User: A tyrosine sits amid the helices of this site on ribosome modulation factor. How does the nanobody meet it?

Target: MARDIKLGWDVESLNKAYRQGYMAAVMGMARERCPYRGEVVVAAWEAGWEDGEQALRQDAPGLSDRIA

Starting nanobody: EVQLVESGGGVVQPGGSLRLSCAASGFTISRAVMYWYRQAAGIERELIASIYTNGLIVYVDSVKGRFTISRDNSENTMYLQMNSLRAEDTGLYYCARMAVIPPGGNLGNPEWKEYWGQGTLVTVSS

Computed backbone of the complex, before any changes:
Amino acid sequence: MARDIKLGWDVESLNKAYRQGYMAAVMGMARERCPYRGEVVVAAWEAGWEDGEQALRQDAPGLSDRIA
Amino acid sequence: EVQLVESGGGVVQPGGSLRLSCAASGFTISRAVMYWYRQAAGIERELIASIYTNGLIVYVDSVKGRFTISRDNSENTMYLQMNSLRAEDTGLYYCARMAVIPPGGNLGNPEWKEYWGQGTLVTVSS
């Protein structure tokens, strides 16, 4: 198994993981279905998943909070 | 309307420091995936740092340990603190926001769009 060079640390690869997590949430996939291993890439995927979940609730970033 | 305005660029000697600002309007900066890019003359724009909505911050190796992202929610502004500057850090620095354009009722194919400012110039010269 060839290891991707710095997959968990490449900024562009982390953006791809973010987008995959977002789409996973939009498609109704559970957070536990994250396909990645590695603390950093999992965090990027989960950030996307959380944002996708909020998008399904129509909680656009910055609209649903109790804003100070 | 989404707007991003960078500032804080200037001329600095090697080893010096600058703090760039990215003032945002039309969205809440702390609830967005934000980036810093830079572009040297004749080179493609380089993504150098990201901050995600869950607080994850990532840097490319060439700036790691020298540059720091932060945010000030009361000013709706992101910062890039740049320390130990080198000649190769010279370039036009942009902040950017990533947005998702959700498909109308269909899960298949969202549009991923980046909004950017005009940039702020950093010159590192002896």
């Amino acid at each position: 198994m060839a290891r991707d060079i710095k997959l968990g640390w490449d900024v562009e690869s982390l953006n791809k993981a973010y987008r995959q997590g977002y789409m996973a949430a939009v498609m109704g996939m559970a957070r536990e279905r994250c396909p990645y291993r590695g603390e950093v890439v999992v965090a990027a995927w989960e950030a996307g998943w959380e944002d996708g979940e909020q998008a399904l609730r129509q909680d656009a970033p910055g609209l649903s909070d109790r804003i100070a | 309307e989404v707007q991003l305005v960078e500032s804080g660029g200037g001329v600095v000697q090697p080893g010096g420091s600058l703090r760039l600002s990215c003032a945002a309007s039309g969205f809440t900066i702390s609830r967005a995936v934000m980036y810093w890019y830079r572009q040297a003359a004749g080179i493609e724009r380089e993504l150098i740092a990201s901050i995600y909505t869950n607080g994850l911050i990532v840097y490319v190796d060439s700036v790691k340990g020298r540059f720091t992202i932060s945010r000030d929610n009361s000013e709706n502004t992101m910062y890039l603190q740049m320390n130990s500057l080198r000649a190769e850090d010279t370039g036009l620095y942009y902040c950017a926001r990533m947005a998702v354009i959700p498909p109308g009722g269909n899960l298949g194919n969202p549009e991923w769009k980046e909004y950017w400012g005009q940039g702020t110039l950093v010159t590192v010269s002896s």

Reply: Every binding effect here, like every structure, comes from computation rather than experiment. Numbering runs sequentially along each chain, not by an antibody scheme.

That tyrosine, target Tyr18, lies against binder Val33, Tyr52, Met98 and Trp112. The binder's CDR3 loop covers target Tyr22, Met23, Val26 and Met27, while CDR1 and CDR2 hydrogen-bond to target Asn15. Each round is compared with the parent, the best design so far.

User: Give a verdict on N54D: tighter, looser or the same?

Reply: Far looser, by prediction. In CDR2, Asn54 hydrogen-bonds to the backbone of target Ala43 and touches Ala47. The variant cannot be placed reliably, perhaps because aspartate lacks the amide's hydrogen-bond donor and brings charge to a nonpolar patch.

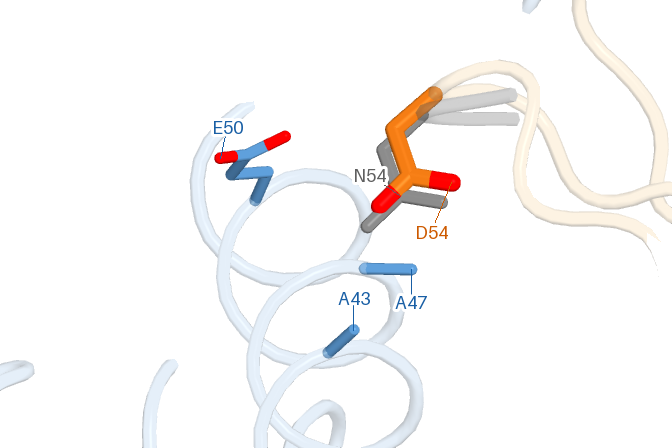
N54D overlaid on the parent's pose, with the old side chain gray, the new one orange, and target Ala43, Ala47 and Glu50 blue. In every panel, a dashed line is a polar contact in that particular model; the text counts only contacts that most of the models share.

User: How does P102I compare with the parent?

Reply: It is predicted to outperform it, and becomes the parent. Pro102 in CDR3 has no stable partner, whereas isoleucine reaches target Met23 as the pose shifts. Added hydrophobic contact plausibly helps.

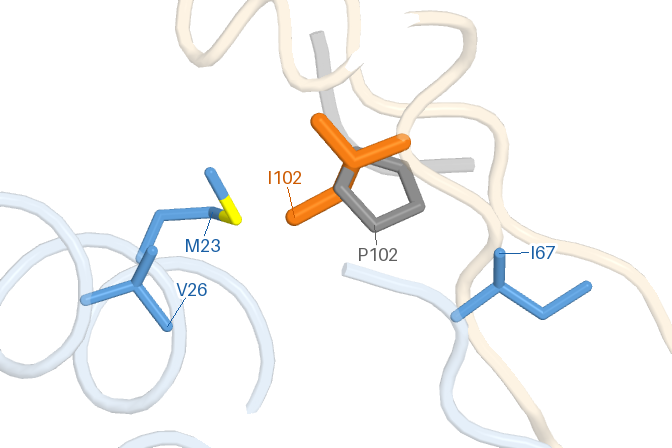
P102I beside target Met23, Val26 and Ile67.

User: Characterise the effect of I101Y with L107P.

Reply: Unfavourable: modelled binding suffers. Previously unengaged, CDR3 position 101 now touches target Met23 and hydrogen-bonds through its backbone to Tyr22, but position 107 lets go of target Val26 and Met27. In the shifted pose, binder Met98 and Pro103 gain contacts, while Ile102 and Pro110 lose target Met23 and Trp112 loses target Tyr18. Either mutation could be responsible.

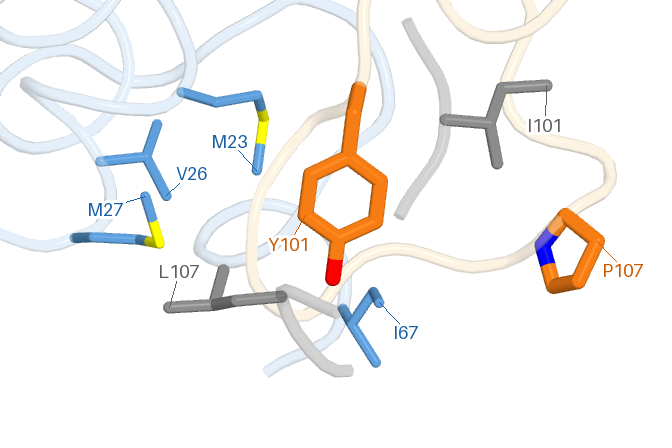
I101Y and L107P with target Met23, Val26, Met27 and Ile67.

User: Summarise the consequence of V33L with V58I.

Reply: Greatly reduced predicted binding. Position 33 in CDR1 still meets target Tyr18, and position 58 in CDR2 still meets target Val11 and Leu14. However, the binder moves and its Met98 leaves Tyr18, so the extra bulk may fit poorly.

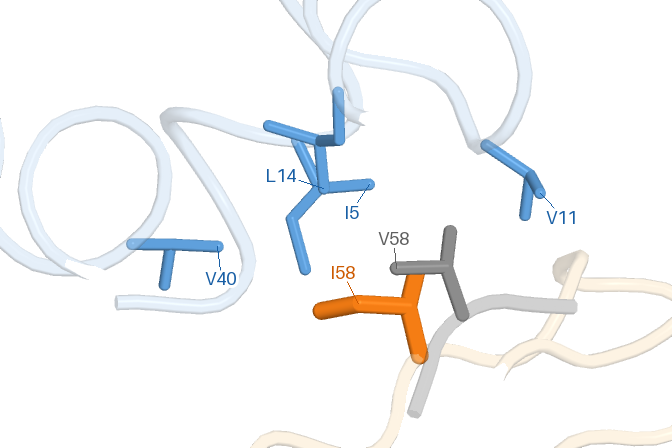
V58I among target Ile5, Val11, Leu14 and Val40.

User: Is V33L with K113Y tighter, looser or the same?

Reply: About the same, as computed. Leu33 keeps target Tyr18, and CDR3 position 113 stays unengaged. Binder Tyr52 gains target Ala44 and Ala47, while Met98 loses target Tyr18 and Arg19. Leucine seems tolerable, which casts suspicion on V58I in the previous round.

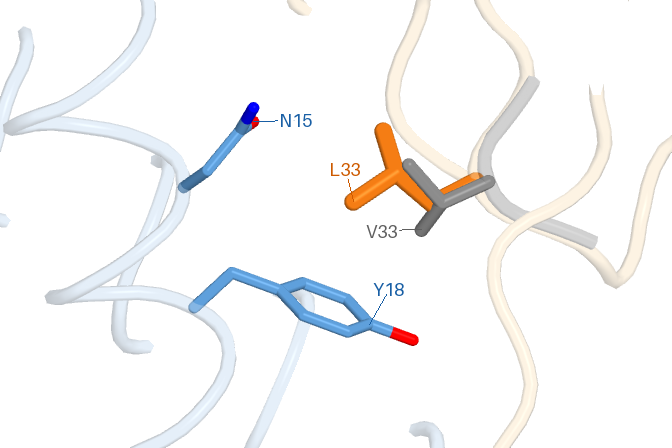
V33L beside target Asn15 and Tyr18.

User: Evaluate L107P alone against the parent.

Reply: It is expected to underperform. Leu107 spans target Val26 and Met27; proline reaches only Val26, and binder Ile102 loses target Met23. This hydrophobic patch apparently suits the longer side chain.

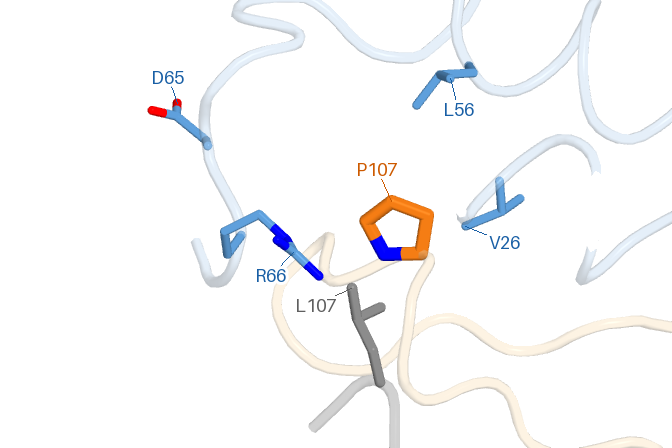
L107P, with the parent overlaid on the new pose, near target Val26, Leu56, Asp65 and Arg66.

User: What effect do A99H and V100K have together?

Reply: An unfavourable one on predicted binding. CDR3 position 99 has no lasting contact either way, while Lys100 keeps valine's contact with target Tyr22 and adds a hydrogen bond to it. Yet the pose changes, separating binder Ile102 and Leu107 from target Met23, Val26 and Met27, which may outweigh that bond.

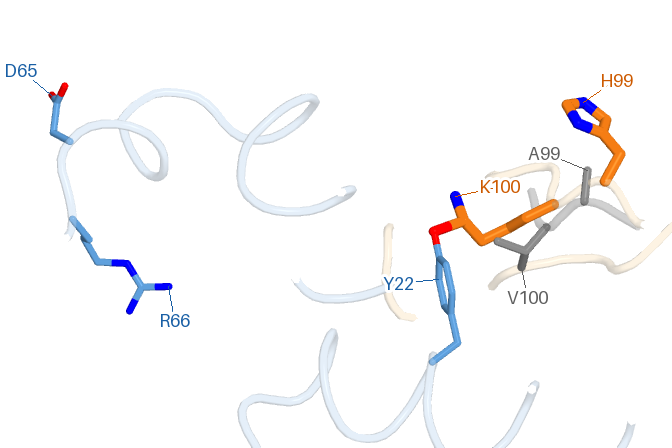
A99H and V100K with target Tyr22, Asp65 and Arg66.

User: Sum up I101Y on its own.

Reply: Essentially unaltered binding in the model. Neither isoleucine nor tyrosine holds the target steadily here, so the parent keeps Ile101.

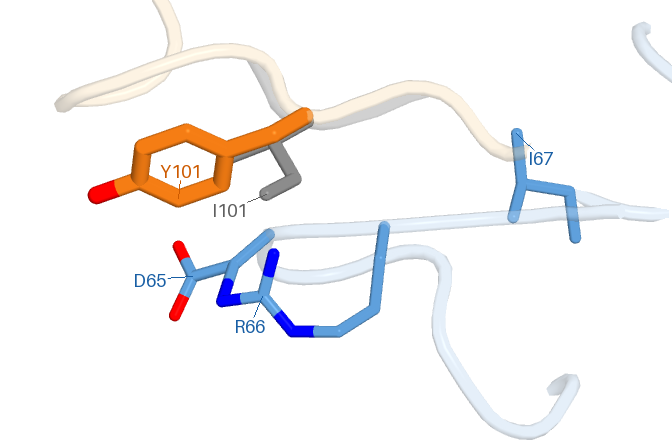
I101Y near target Asp65, Arg66 and Ile67.

User: What is the verdict on M98W with P110L?

Reply: Much looser, the prediction says. In the parent's CDR3, Met98 rests against target Tyr18 and Arg19, and Pro110 against target Met23. The variant has no dependable pose. Crowding by tryptophan or loss of proline's rigidity could explain it.

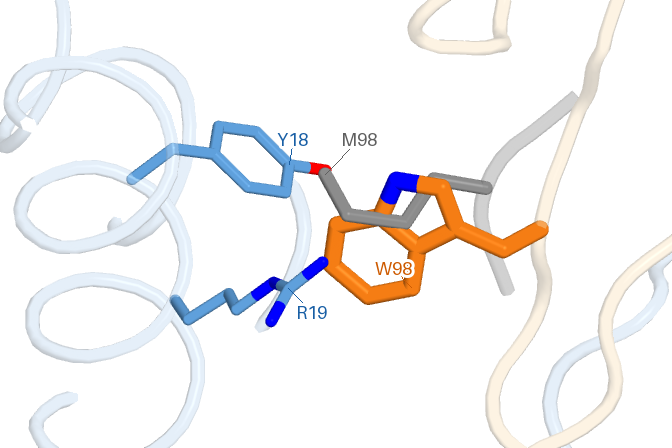
M98W overlaid on the parent's pose, beside target Tyr18 and Arg19.

User: How does I57V measure up?

Reply: It roughly matches the parent in predicted binding, and is not kept. Neither side chain at this CDR2 position engages the target consistently, so one carbon fewer probably matters little.

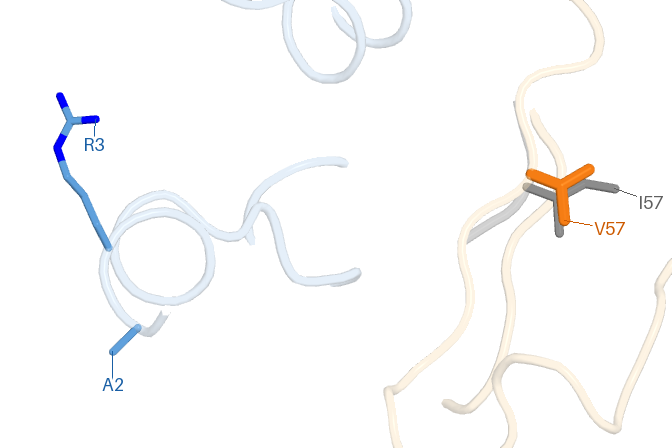
I57V with target Ala2 and Arg3.

User: Characterise Y35N.

Reply: Favourable: computed binding improves, and the mutation is carried forward. Tyr35 in CDR1 presses against target Asn15 and hydrogen-bonds to it; asparagine keeps just the bond. The binder resettles, its Ser50 bonding to target Asn15, its Tyr52 bonding to the backbone of target Leu14, and its Leu47 touching target Glu12. Removing the ring may let these neighbours approach.

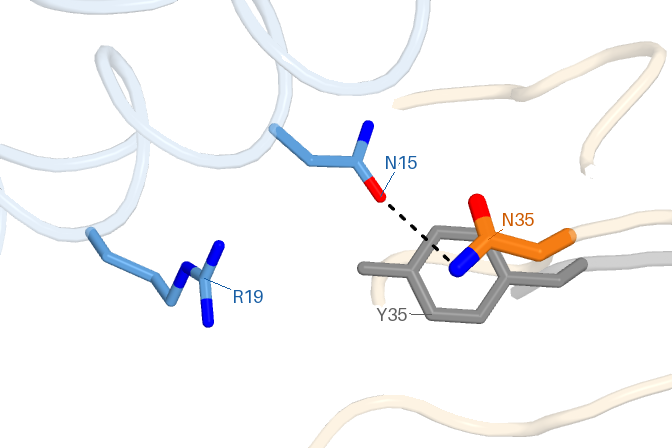
Y35N beside target Asn15 and Arg19.

User: What is the consequence of Y52F?

Reply: Predicted binding is about unaltered, and Tyr52 stays. Without the hydroxyl, this CDR2 residue loses hydrogen bonds to target Leu14 and Asn15, but its ring contacts both, along with Tyr18 and Ala44. Packing may compensate for the missing bonds.

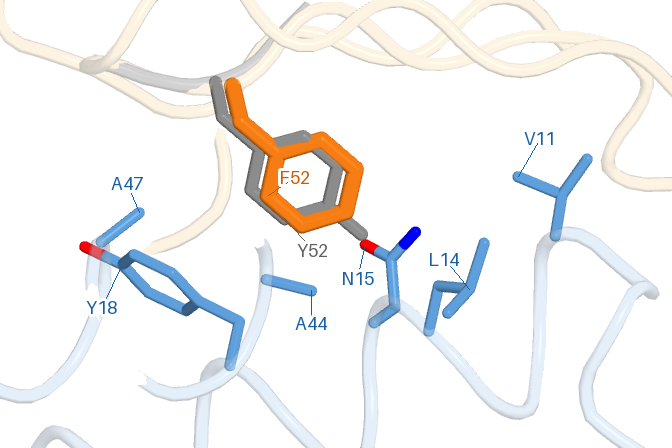
Y52F among target Val11, Leu14, Asn15, Tyr18, Ala44 and Ala47.

User: And T53S: tighter, looser or the same?

Reply: Far looser, as modelled. Serine preserves this CDR2 position's hydrogen bond to target Asp51, but not threonine's packing there. The pose shifts: binder Ile101 gains target Tyr22, but Asn35 loses its bond to target Asn15, and Ile102 loses target Met23 and Ile67. Threonine's methyl group may help seat the whole binder.

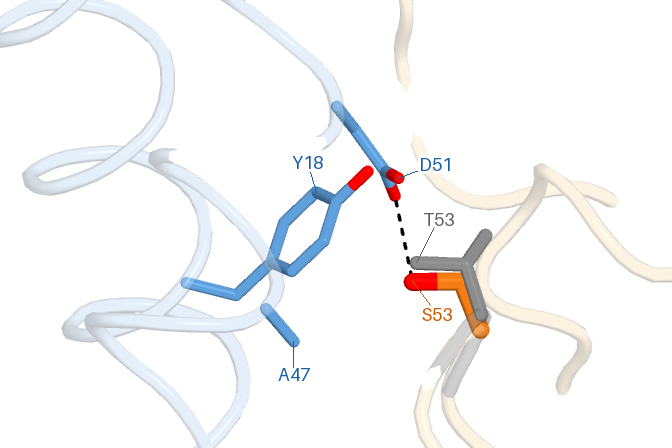
T53S beside target Tyr18, Ala47 and Asp51.

User: Compare G105P with the parent.

Reply: It is predicted to underperform. Neither residue makes a persistent contact, though binder Ile102 loses target Ile67. Proline might restrict a CDR3 shape that glycine allows; the contacts alone explain little.

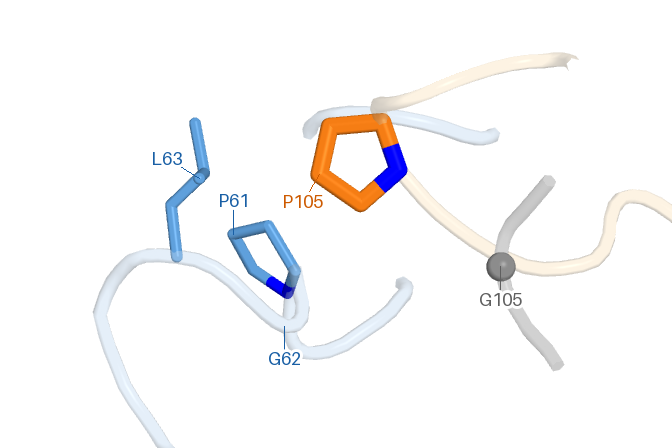
G105P, with the parent overlaid on the new pose, near target Pro61, Gly62 and Leu63.

User: Describe the effect of P110K.

Reply: Strongly unfavourable for expected binding. Pro110 lies against target Met23, whereas lysine finds no steady partner. As the pose moves, binder Pro103 gains target Val26, but Ile102 and Leu107 both lose Met23, and Ile102 also loses target Ile67. A flexible, charged side chain seems ill suited to this nonpolar cluster.

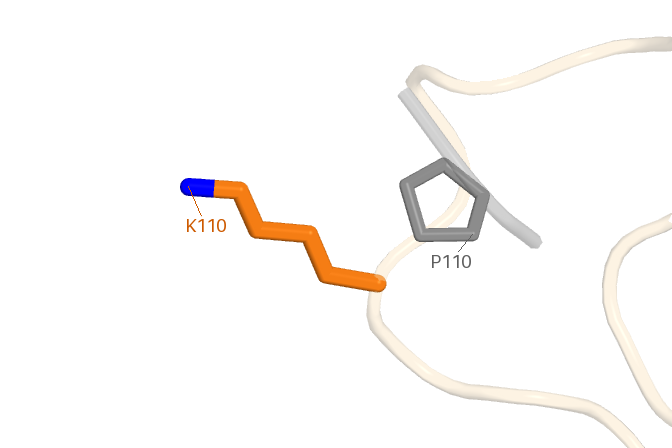
P110K, with the parent overlaid on the new pose and no target residue close enough to draw.

User: Summarise V33L combined with I101Y.

Reply: Enhanced predicted binding, making this the parent. Leu33 meets target Tyr18 as valine does, and Tyr101 just grazes target Arg66, where isoleucine has no stable contact. Binder Met98 loses target Asn15, and Leu107 loses target Met23. These contacts do not explain the gain, and neither mutation is isolated on this parent.

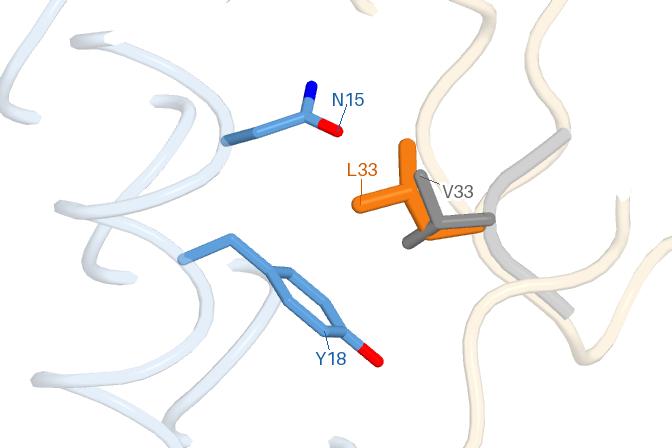
V33L with target Asn15 and Tyr18.

User: Which design is best overall, and what does this target want?

Reply: The best carries V33L, Y35N, I101Y and P102I. It is predicted to bind far better than the start, with a confidently modelled interface.

Final nanobody: EVQLVESGGGVVQPGGSLRLSCAASGFTISRALMNWYRQAAGIERELIASIYTNGLIVYVDSVKGRFTISRDNSENTMYLQMNSLRAEDTGLYYCARMAVYIPGGNLGNPEWKEYWGQGTLVTVSS

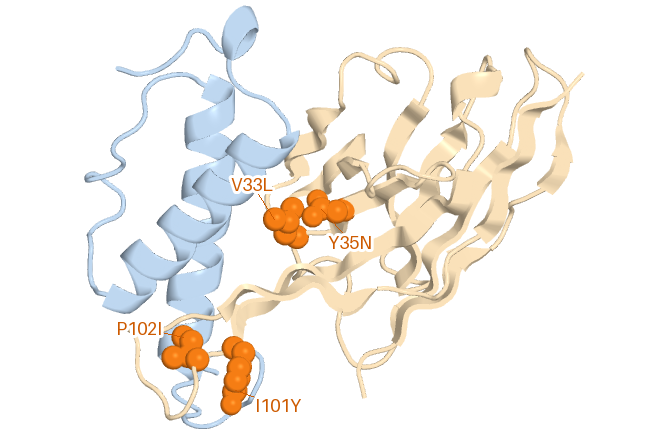
The final complex, with the target pale blue, the binder pale orange and the mutated side chains as orange spheres.

The predictions favour compact hydrogen-bonding residues, binder Asn35 and Ser50, around target Asn15, plus an aromatic ring at 52, whose hydroxyl appears optional. They favour Thr53 against target Asp51 and neutral Asn54 at the backbone of target Ala43.

Much of the rest is hydrophobic. Binder Leu33 and Trp112 cover target Tyr18, and Val58 fits target Val11 and Leu14. Binder Val100, Leu107 and Pro110 line the target helix from Tyr22 to Met27. Isoleucine is preferred to proline at 102, although its contact does not persist in the final model.

The predictions argue against aspartate at 54, serine at 53, lysine at 110 and proline at 105 or 107. They also disfavour the pairs V33L with V58I, A99H with V100K, and M98W with P110L, where individual blame remains uncertain.